User: What surface does this minibinder cover on its target, a bacterial CPXCG motif-containing cysteine-rich protein?

Target: MCDVTFATLETVDTAPVICPSCFEEFHVPLPPLAEVPSEVDYDCEVCCRPMVINFEVEGDDITAFARSIHD

Starting binder: MSLEEAIRLLREEARSRKEITMISMRYLKSIVPGASPKLRREAMKSSDRITDIILANRGSLARAISESIEVLREIHALAEAEAAAG

Predicted complex (target, then binder):
Amino acid sequence: MCDVTFATLETVDTAPVICPSCFEEFHVPLPPLAEVPSEVDYDCEVCCRPMVINFEVEGDDITAFARSIHD
Amino acid sequence: MSLEEAIRLLREEARSRKEITMISMRYLKSIVPGASPKLRREAMKSSDRITDIILANRGSLARAISESIEVLREIHALAEAEAAAG
């Protein structure tokens, strides 16, 4: 069931990010392009440790870079 | 993955800051199994330093690559020192 043709954007665009604590890769939802560059707090989907994700434009894409919050 | 392979990939294959991250983190992930708590903590610091390098070098992929290689050399030396100590 593909219900993503609507304006409600749970949308589809994600970027891979690698957890700085456990080094596992997961995908995070992309922010709107107009808000990039941006910085958000996020909890790792694998180890549950908090991180900060920086989103930046590279070419026509948004790329995510993560940094640990403590230590 | 060996340090030499990581350096080669960074120098010859990385074409974006995203690829610098992917290659560097793959190397760090390869040394974490069996690592002491101290070495694991150093790997996390290296990860953060690589992110800092990437964000500081938005206009120079070559500089981001060079500085990231140095971070990997440092953590590799620590991993070798710990392996030698037993």
């Amino acid at each position: 069931m593909c219900d993503v043709t609507f304006a409600t954007l749970e949308t589809v665009d994600t970027a891979p990010v690698i957890c700085p604590s456990c080094f596992e890769e997961f995908h995070v939802p992309l922010p709107p392009l107009a808000e990039v560059p941006s910085e958000v707090d996020y909890d790792c989907e694998v180890c549950c440790r908090p991180m900060v994700i920086n989103f930046e434009v590279e070419g026509d894409d948004i790329t995510a870079f993560a940094r640990s919050i403590h230590d | 993955m060996s340090l030499e392979e990581a350096i080669r990939l960074l120098r010859e294959e990385a074409r974006s800051r995203k690829e610098i991250t992917m290659i560097s983190m793959r190397y760090l992930k390869s040394i974490v199994p069996g690592a002491s708590p101290k070495l694991r903590r150093e790997a996390m610091k290296s990860s953060d330093r690589i992110t800092d390098i990437i964000l500081a070098n938005r206009g120079s992929l070559a500089r981001a690559i060079s500085e990231s290689i140095e971070v990997l050399r440092e953590i590799h030396a620590l991993a070798e020192a710990e392996a030698a100590a037993g």

Expert: Two binder helices cover target strands and loops, where hydrophobic Ile18, Pro20, Phe23 and Phe65 lie alongside charged Glu24, Glu56, Glu58 and Arg67. Every structure and binding outcome here is computed, not measured. Changes are always in the binder, and their contact partners are in the target.

User: What happens with threonine 51 to tryptophan and aspartate 52 to tyrosine?

Expert: The candidate scores below the starting design, our baseline. Trp51 reaches Asn54 and Arg67, but the hydrogen bond to Ala66's backbone disappears, as does position 52's salt bridge with Arg67.

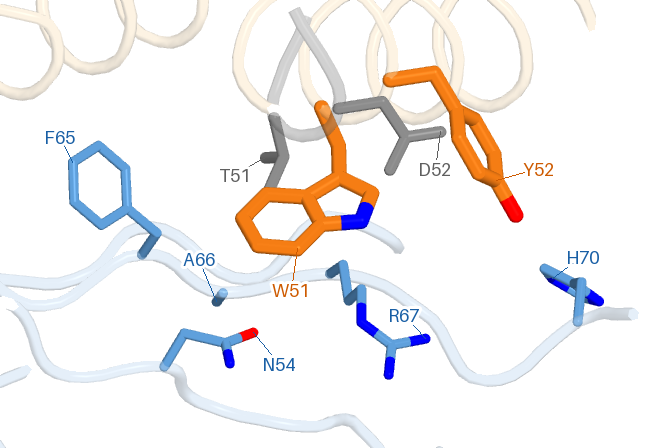
Threonine 51 to tryptophan and aspartate 52 to tyrosine, old side chains gray and new orange, with target residues including Ala66 and Arg67 blue. Throughout, dashed lines are the polar contacts of just the one model drawn; the discussion ignores those that don't recur across predictions.

User: Aspartate 48 to histidine, aspartate 52 to glutamate and leucine 55 to glutamine?

Expert: Predicted affinity is lower. Gln55 hydrogen-bonds to Glu56, but His48 loses both hydrogen bonds to Ser68, and Glu52, though still acidic, no longer pairs with Arg67.

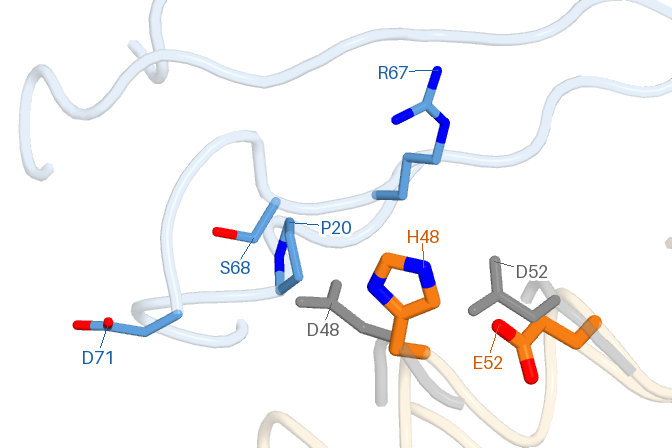
Aspartate 48 to histidine and aspartate 52 to glutamate, near target Arg67 and Ser68.

User: Threonine 21 to alanine, alanine 43 to isoleucine and aspartate 48 to asparagine?

Expert: This scores about level, so the baseline stays. Ile43 still meets Phe23, Ala21 settles against Phe65, and Asn48 keeps one of two hydrogen bonds to Ser68.

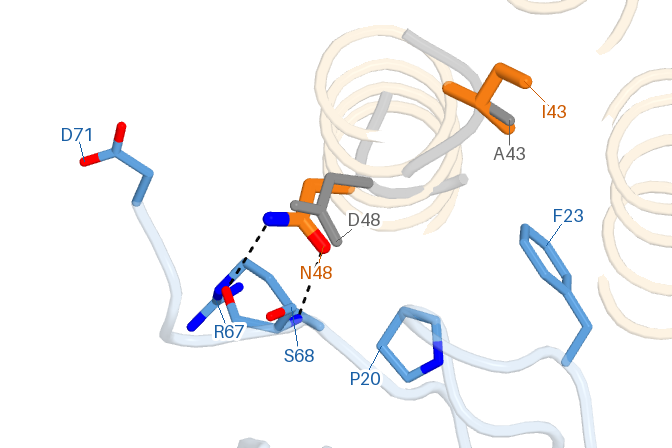
Aspartate 48 to asparagine and alanine 43 to isoleucine, with target Phe23 and Ser68.

User: Lysine 29 to tryptophan and aspartate 52 to tryptophan?

Expert: The pair is predicted to weaken binding. The rings touch Phe23 and Arg67, apparently too little compensation for losing salt bridges to Glu24 and Arg67.

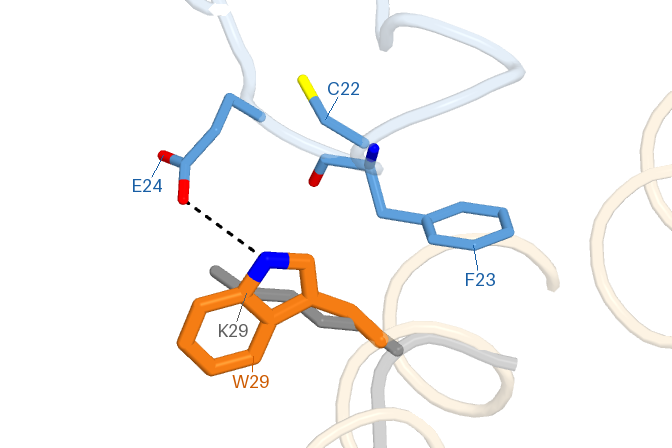
Lysine 29 to tryptophan, beside target Phe23 and Glu24.

User: Lysine 18 to tyrosine and isoleucine 54 to phenylalanine?

Expert: This candidate is inferior by the score. Lys18 rests against Pro16 and Thr63, whereas tyrosine only grazes Pro16. Phe54 keeps the existing partner, Phe65.

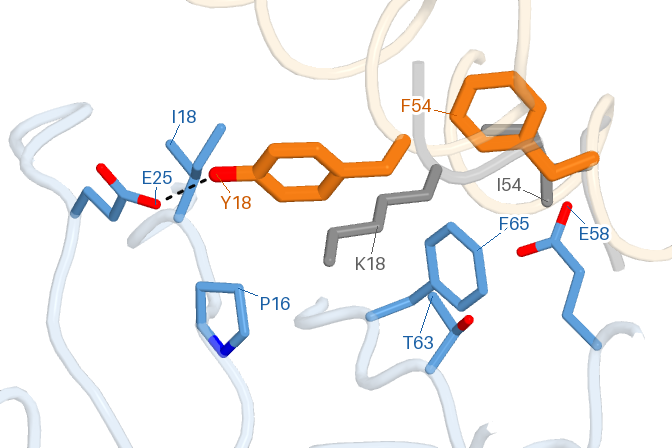
Lysine 18 to tyrosine and isoleucine 54 to phenylalanine, with target Pro16 and Phe65.

User: Lysine 29 to isoleucine and serine 47 to phenylalanine?

Expert: Predicted affinity is about unchanged, and neither is kept. Phe47 reaches beyond Pro20 to Ile18, Cys19, Phe23 and Ala66, perhaps offsetting the lost Glu24 salt bridge.

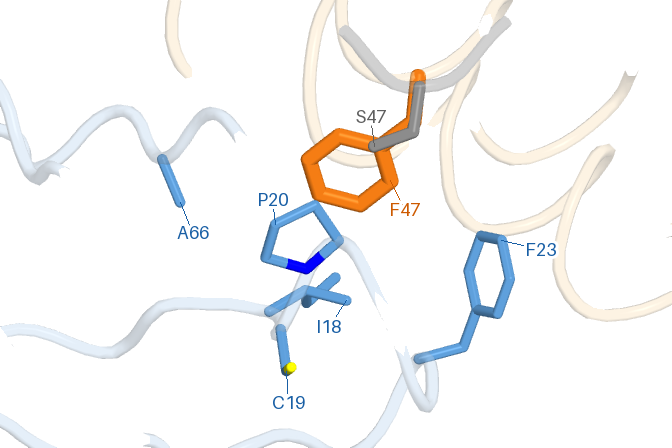
Serine 47 to phenylalanine, among target Ile18, Pro20 and Phe23.

User: Lysine 18 to arginine, methionine 25 to tyrosine and methionine 44 to arginine?

Expert: Together they are expected to reduce affinity. Arg18 only brushes the target, Tyr25 trades Phe23 contact for a hydrogen bond to Ala66's backbone, and Arg44 approaches the target's Arg49, which may repel it.

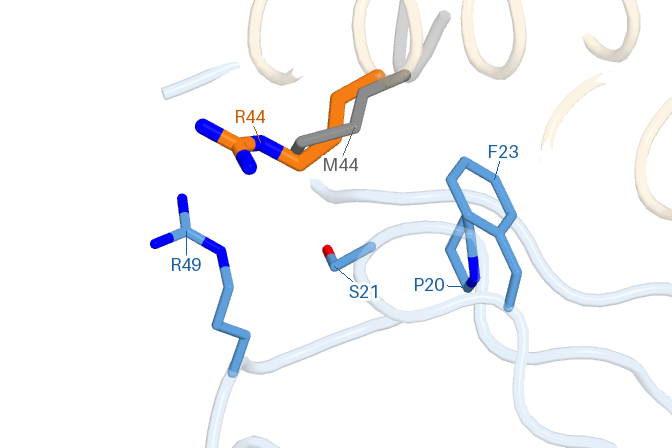
Methionine 44 to arginine, near target Ser21 and Arg49.

User: Methionine 22 to isoleucine, leucine 28 to valine and leucine 55 to glutamate?

Expert: They score below the baseline. Ile22 gains packing and Val28 retains Phe23. Glu55 pairs with Arg67 but abandons Asn54 and Glu56, while neighbouring contacts loosen, possibly outweighing the gains.

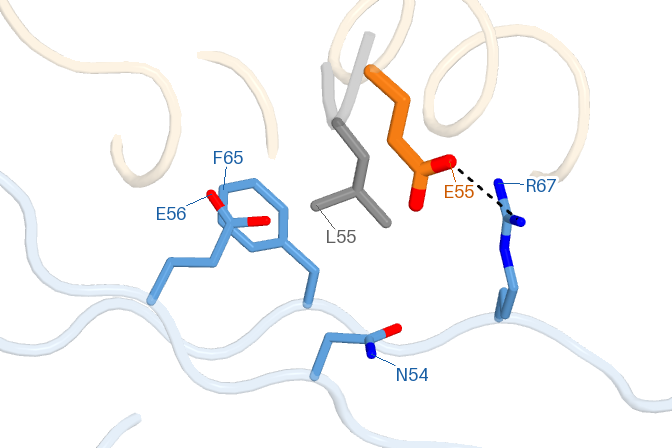
Leucine 55 to glutamate, with target Asn54, Glu56 and Arg67.

User: Isoleucine 54 to tyrosine, leucine 55 to phenylalanine and arginine 58 to glutamate?

Expert: Binding is predicted to weaken. Both rings meet Phe65, but two salt bridges vanish, from binder position 58 to Glu56 and from binder Arg17 to the target's Glu58.

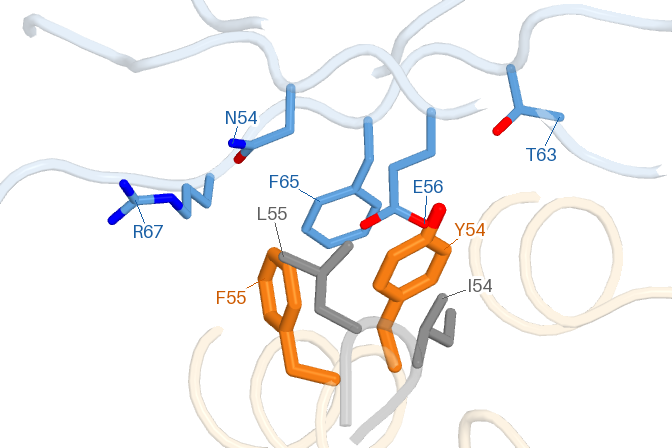
Leucine 55 to phenylalanine and isoleucine 54 to tyrosine, near target Phe65 and Arg67.

User: Arginine 17 to lysine, lysine 29 to arginine and leucine 55 to glutamine?

Expert: Predicted affinity is lower. Arg29 preserves lysine's contacts and Gln55 adds hydrogen bonds, but the shorter Lys17 loses Phe65 and the Glu58 salt bridge.

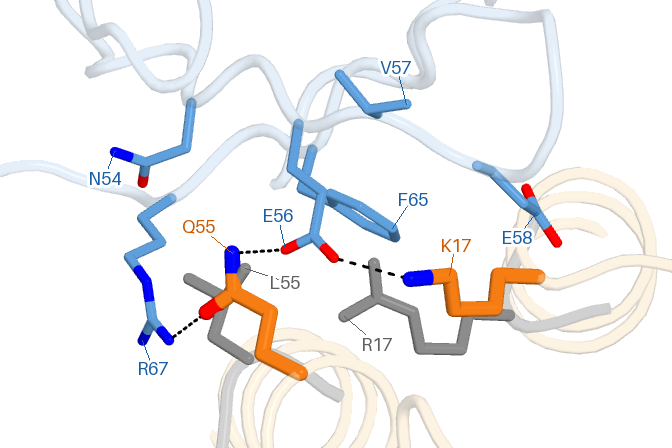
Arginine 17 to lysine and leucine 55 to glutamine, with target Glu56, Glu58 and Phe65.

User: Arginine 17 to methionine, methionine 44 to threonine and threonine 51 to valine?

Expert: This candidate is predicted to strengthen binding and becomes the baseline. Met17 gives up two salt bridges but keeps its packing and makes a backbone hydrogen bond to Glu58. Thr44 hydrogen-bonds to Pro20's backbone, while Val51 loses the Ala66 bond but offers Phe65 a nonpolar partner. No change can be credited alone.

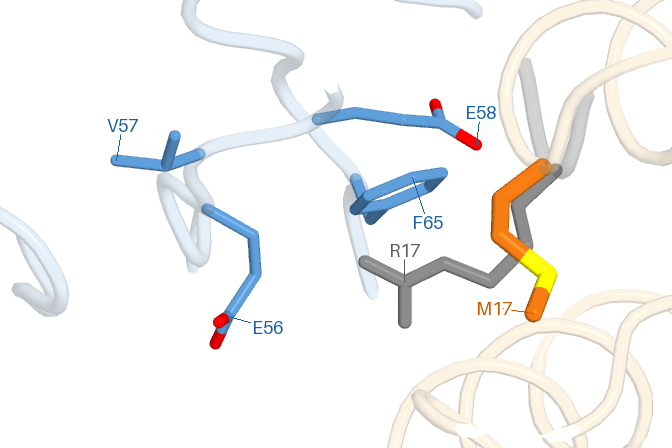
Arginine 17 to methionine, beside target Glu58 and Phe65.

User: Alanine 43 to leucine, lysine 45 to arginine and aspartate 52 to tyrosine?

Expert: The result scores above the baseline, and all three carry forward. Leu43 offers Phe23 more hydrophobic surface, and position 45 still makes no lasting contact. Tyr52 replaces the Arg67 salt bridge with packing, which it lacks beside Trp51, so its neighbours seem to matter.

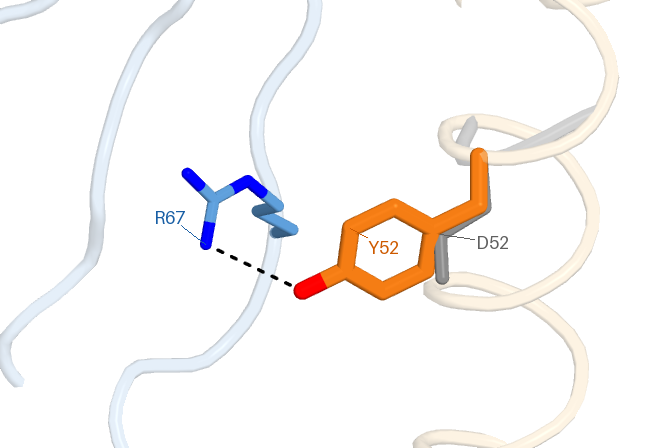
Aspartate 52 to tyrosine, beside target Arg67.

User: Serine 16 to asparagine and lysine 29 to phenylalanine?

Expert: These are expected to reduce affinity. Asn16 gains contact with Glu58, and Phe29 keeps Phe23, but the Glu24 salt bridge is lost, a plausible cause.

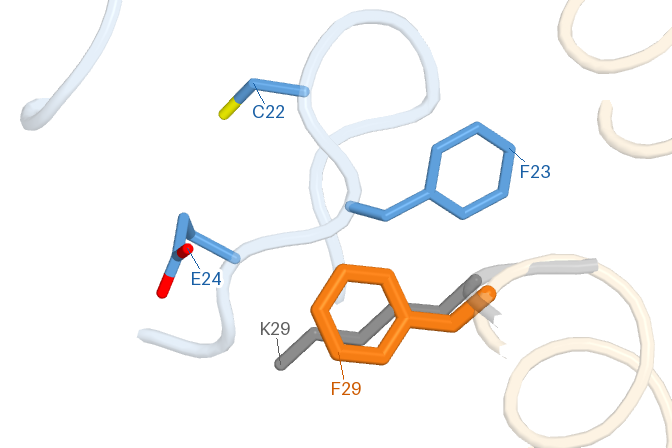
Lysine 29 to phenylalanine, near target Phe23 and Glu24.

User: Methionine 25 to leucine, aspartate 48 to glycine and leucine 55 to phenylalanine?

Expert: Predicted affinity is far lower. Leu25 retains Ile18 and Phe55 adds Phe65, but Gly48 loses all contact with Arg67 and Ser68. Glycine may also destabilize the helix.

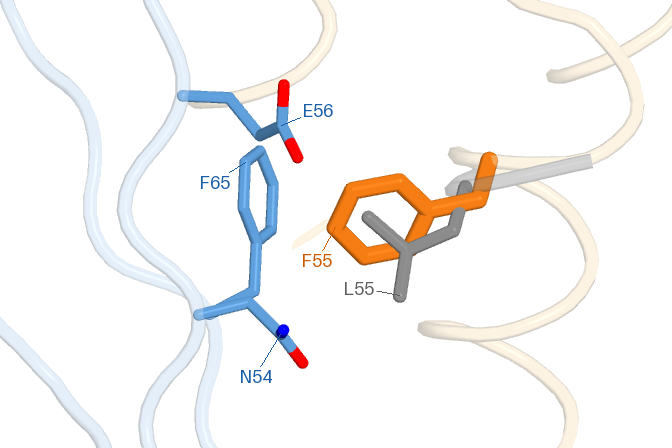
Leucine 55 to phenylalanine, with target Asn54, Glu56 and Phe65.

User: Lysine 18 to arginine, lysine 29 to glutamate and arginine 58 to glutamate?

Expert: By the score, this is inferior. Arg18 keeps lysine's contacts, but the charge reversals remove salt bridges to Glu24 and Glu56 and put a negative charge beside the latter.

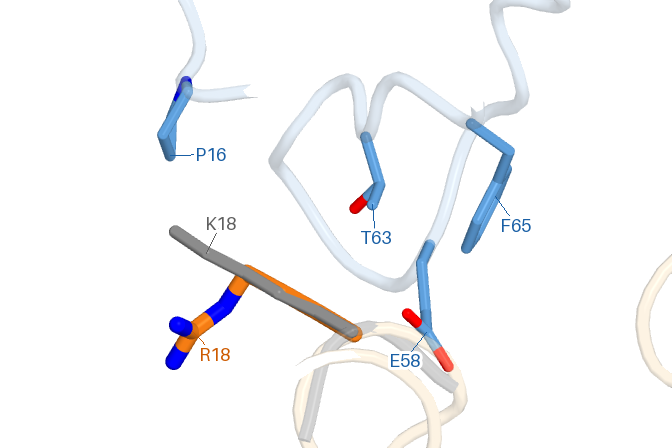
Lysine 18 to arginine, near target Glu58 and Thr63.

User: Methionine 25 to arginine and serine 47 to phenylalanine?

Expert: The pair is expected to enhance affinity and joins the baseline. Arg25 keeps Ile18 and adds packing on Phe23 and a hydrogen bond to its backbone. Phe47 adds Ile18 to serine's Pro20 and Phe23 contacts, probably covering this hydrophobic patch more fully, now with binder Lys29 retained.

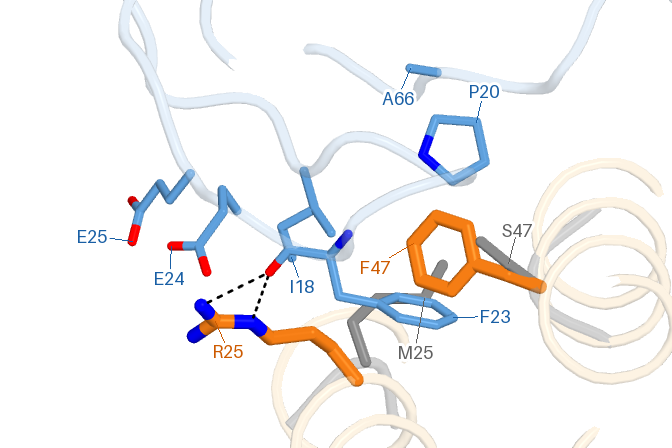
Serine 47 to phenylalanine and methionine 25 to arginine, with target Ile18, Pro20 and Phe23.

User: Aspartate 48 to glutamate and tyrosine 52 to glutamine?

Expert: This scores far below the baseline. Gln52 loses tyrosine's packing against Arg67, yet Glu48 keeps both Ser68 hydrogen bonds, so the contacts do not fully explain so large a drop.

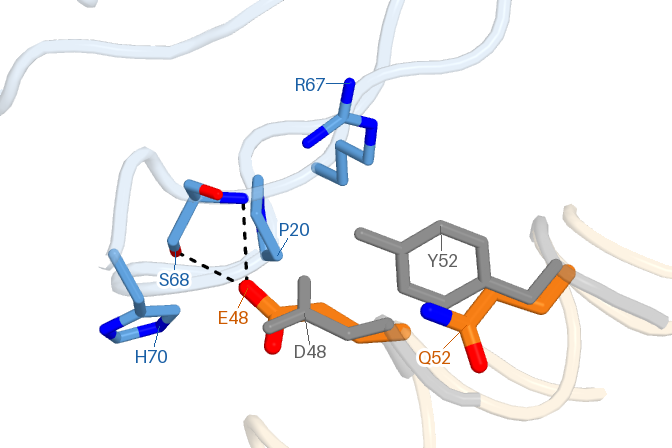
Aspartate 48 to glutamate and tyrosine 52 to glutamine, near target Arg67 and Ser68.

User: Methionine 17 to arginine, phenylalanine 47 to serine and tyrosine 52 to aspartate?

Expert: These reversions are predicted to weaken binding greatly. Arg17 regains its salt bridges, but Ser47 loses Ile18, Asp52 hardly reaches Arg67, and binder Arg25 lets go of Phe23. The restored charges apparently cannot replace that packing.

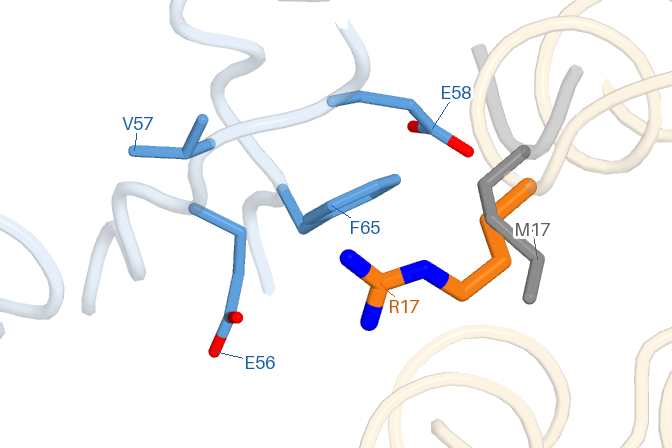
Methionine 17 to arginine, with target Glu56, Glu58 and Phe65.

User: Which design scores highest overall?

Expert: The baseline carrying Met17, Arg25, Leu43, Thr44, Arg45, Phe47, Val51 and Tyr52 scores far above the start, with a confidently predicted interface.

Final binder: MSLEEAIRLLREEARSMKEITMISRRYLKSIVPGASPKLRRELTRSFDRIVYIILANRGSLARAISESIEVLREIHALAEAEAAAG

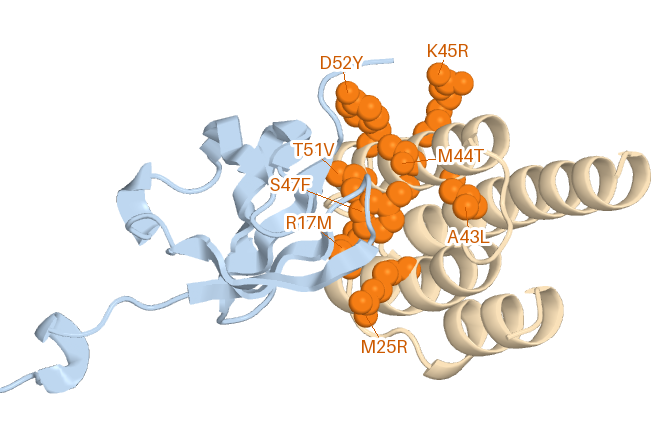
The final complex, target pale blue and binder pale orange, with side chains that differ from the start as orange spheres.

User: What does this target want from a binder?

Expert: The predictions favor hydrophobic cover of two patches, though the changes come in groups and individual roles are inferred. Binder Leu28, Val32, Leu43, Phe47 and the long chain of Arg25 surround target Phe23, while binder Met17, Thr21, Val51 and Ile54 cover target Phe65.

Around these, they favor hydrogen bonds from Asp48 to target Ser68 and from Arg25 and Thr44 to the target's backbone. Tyrosine at binder position 52 suits target Arg67, leucine at 55 suits target Asn54 and Glu56, and positive side chains at 29 and 58 complement target Glu24 and Glu56.

They disfavor combinations that reverse those two charges, replace binder Lys18 or Leu55, put histidine, glycine or glutamate at 48, or bring a positive charge near target Arg49.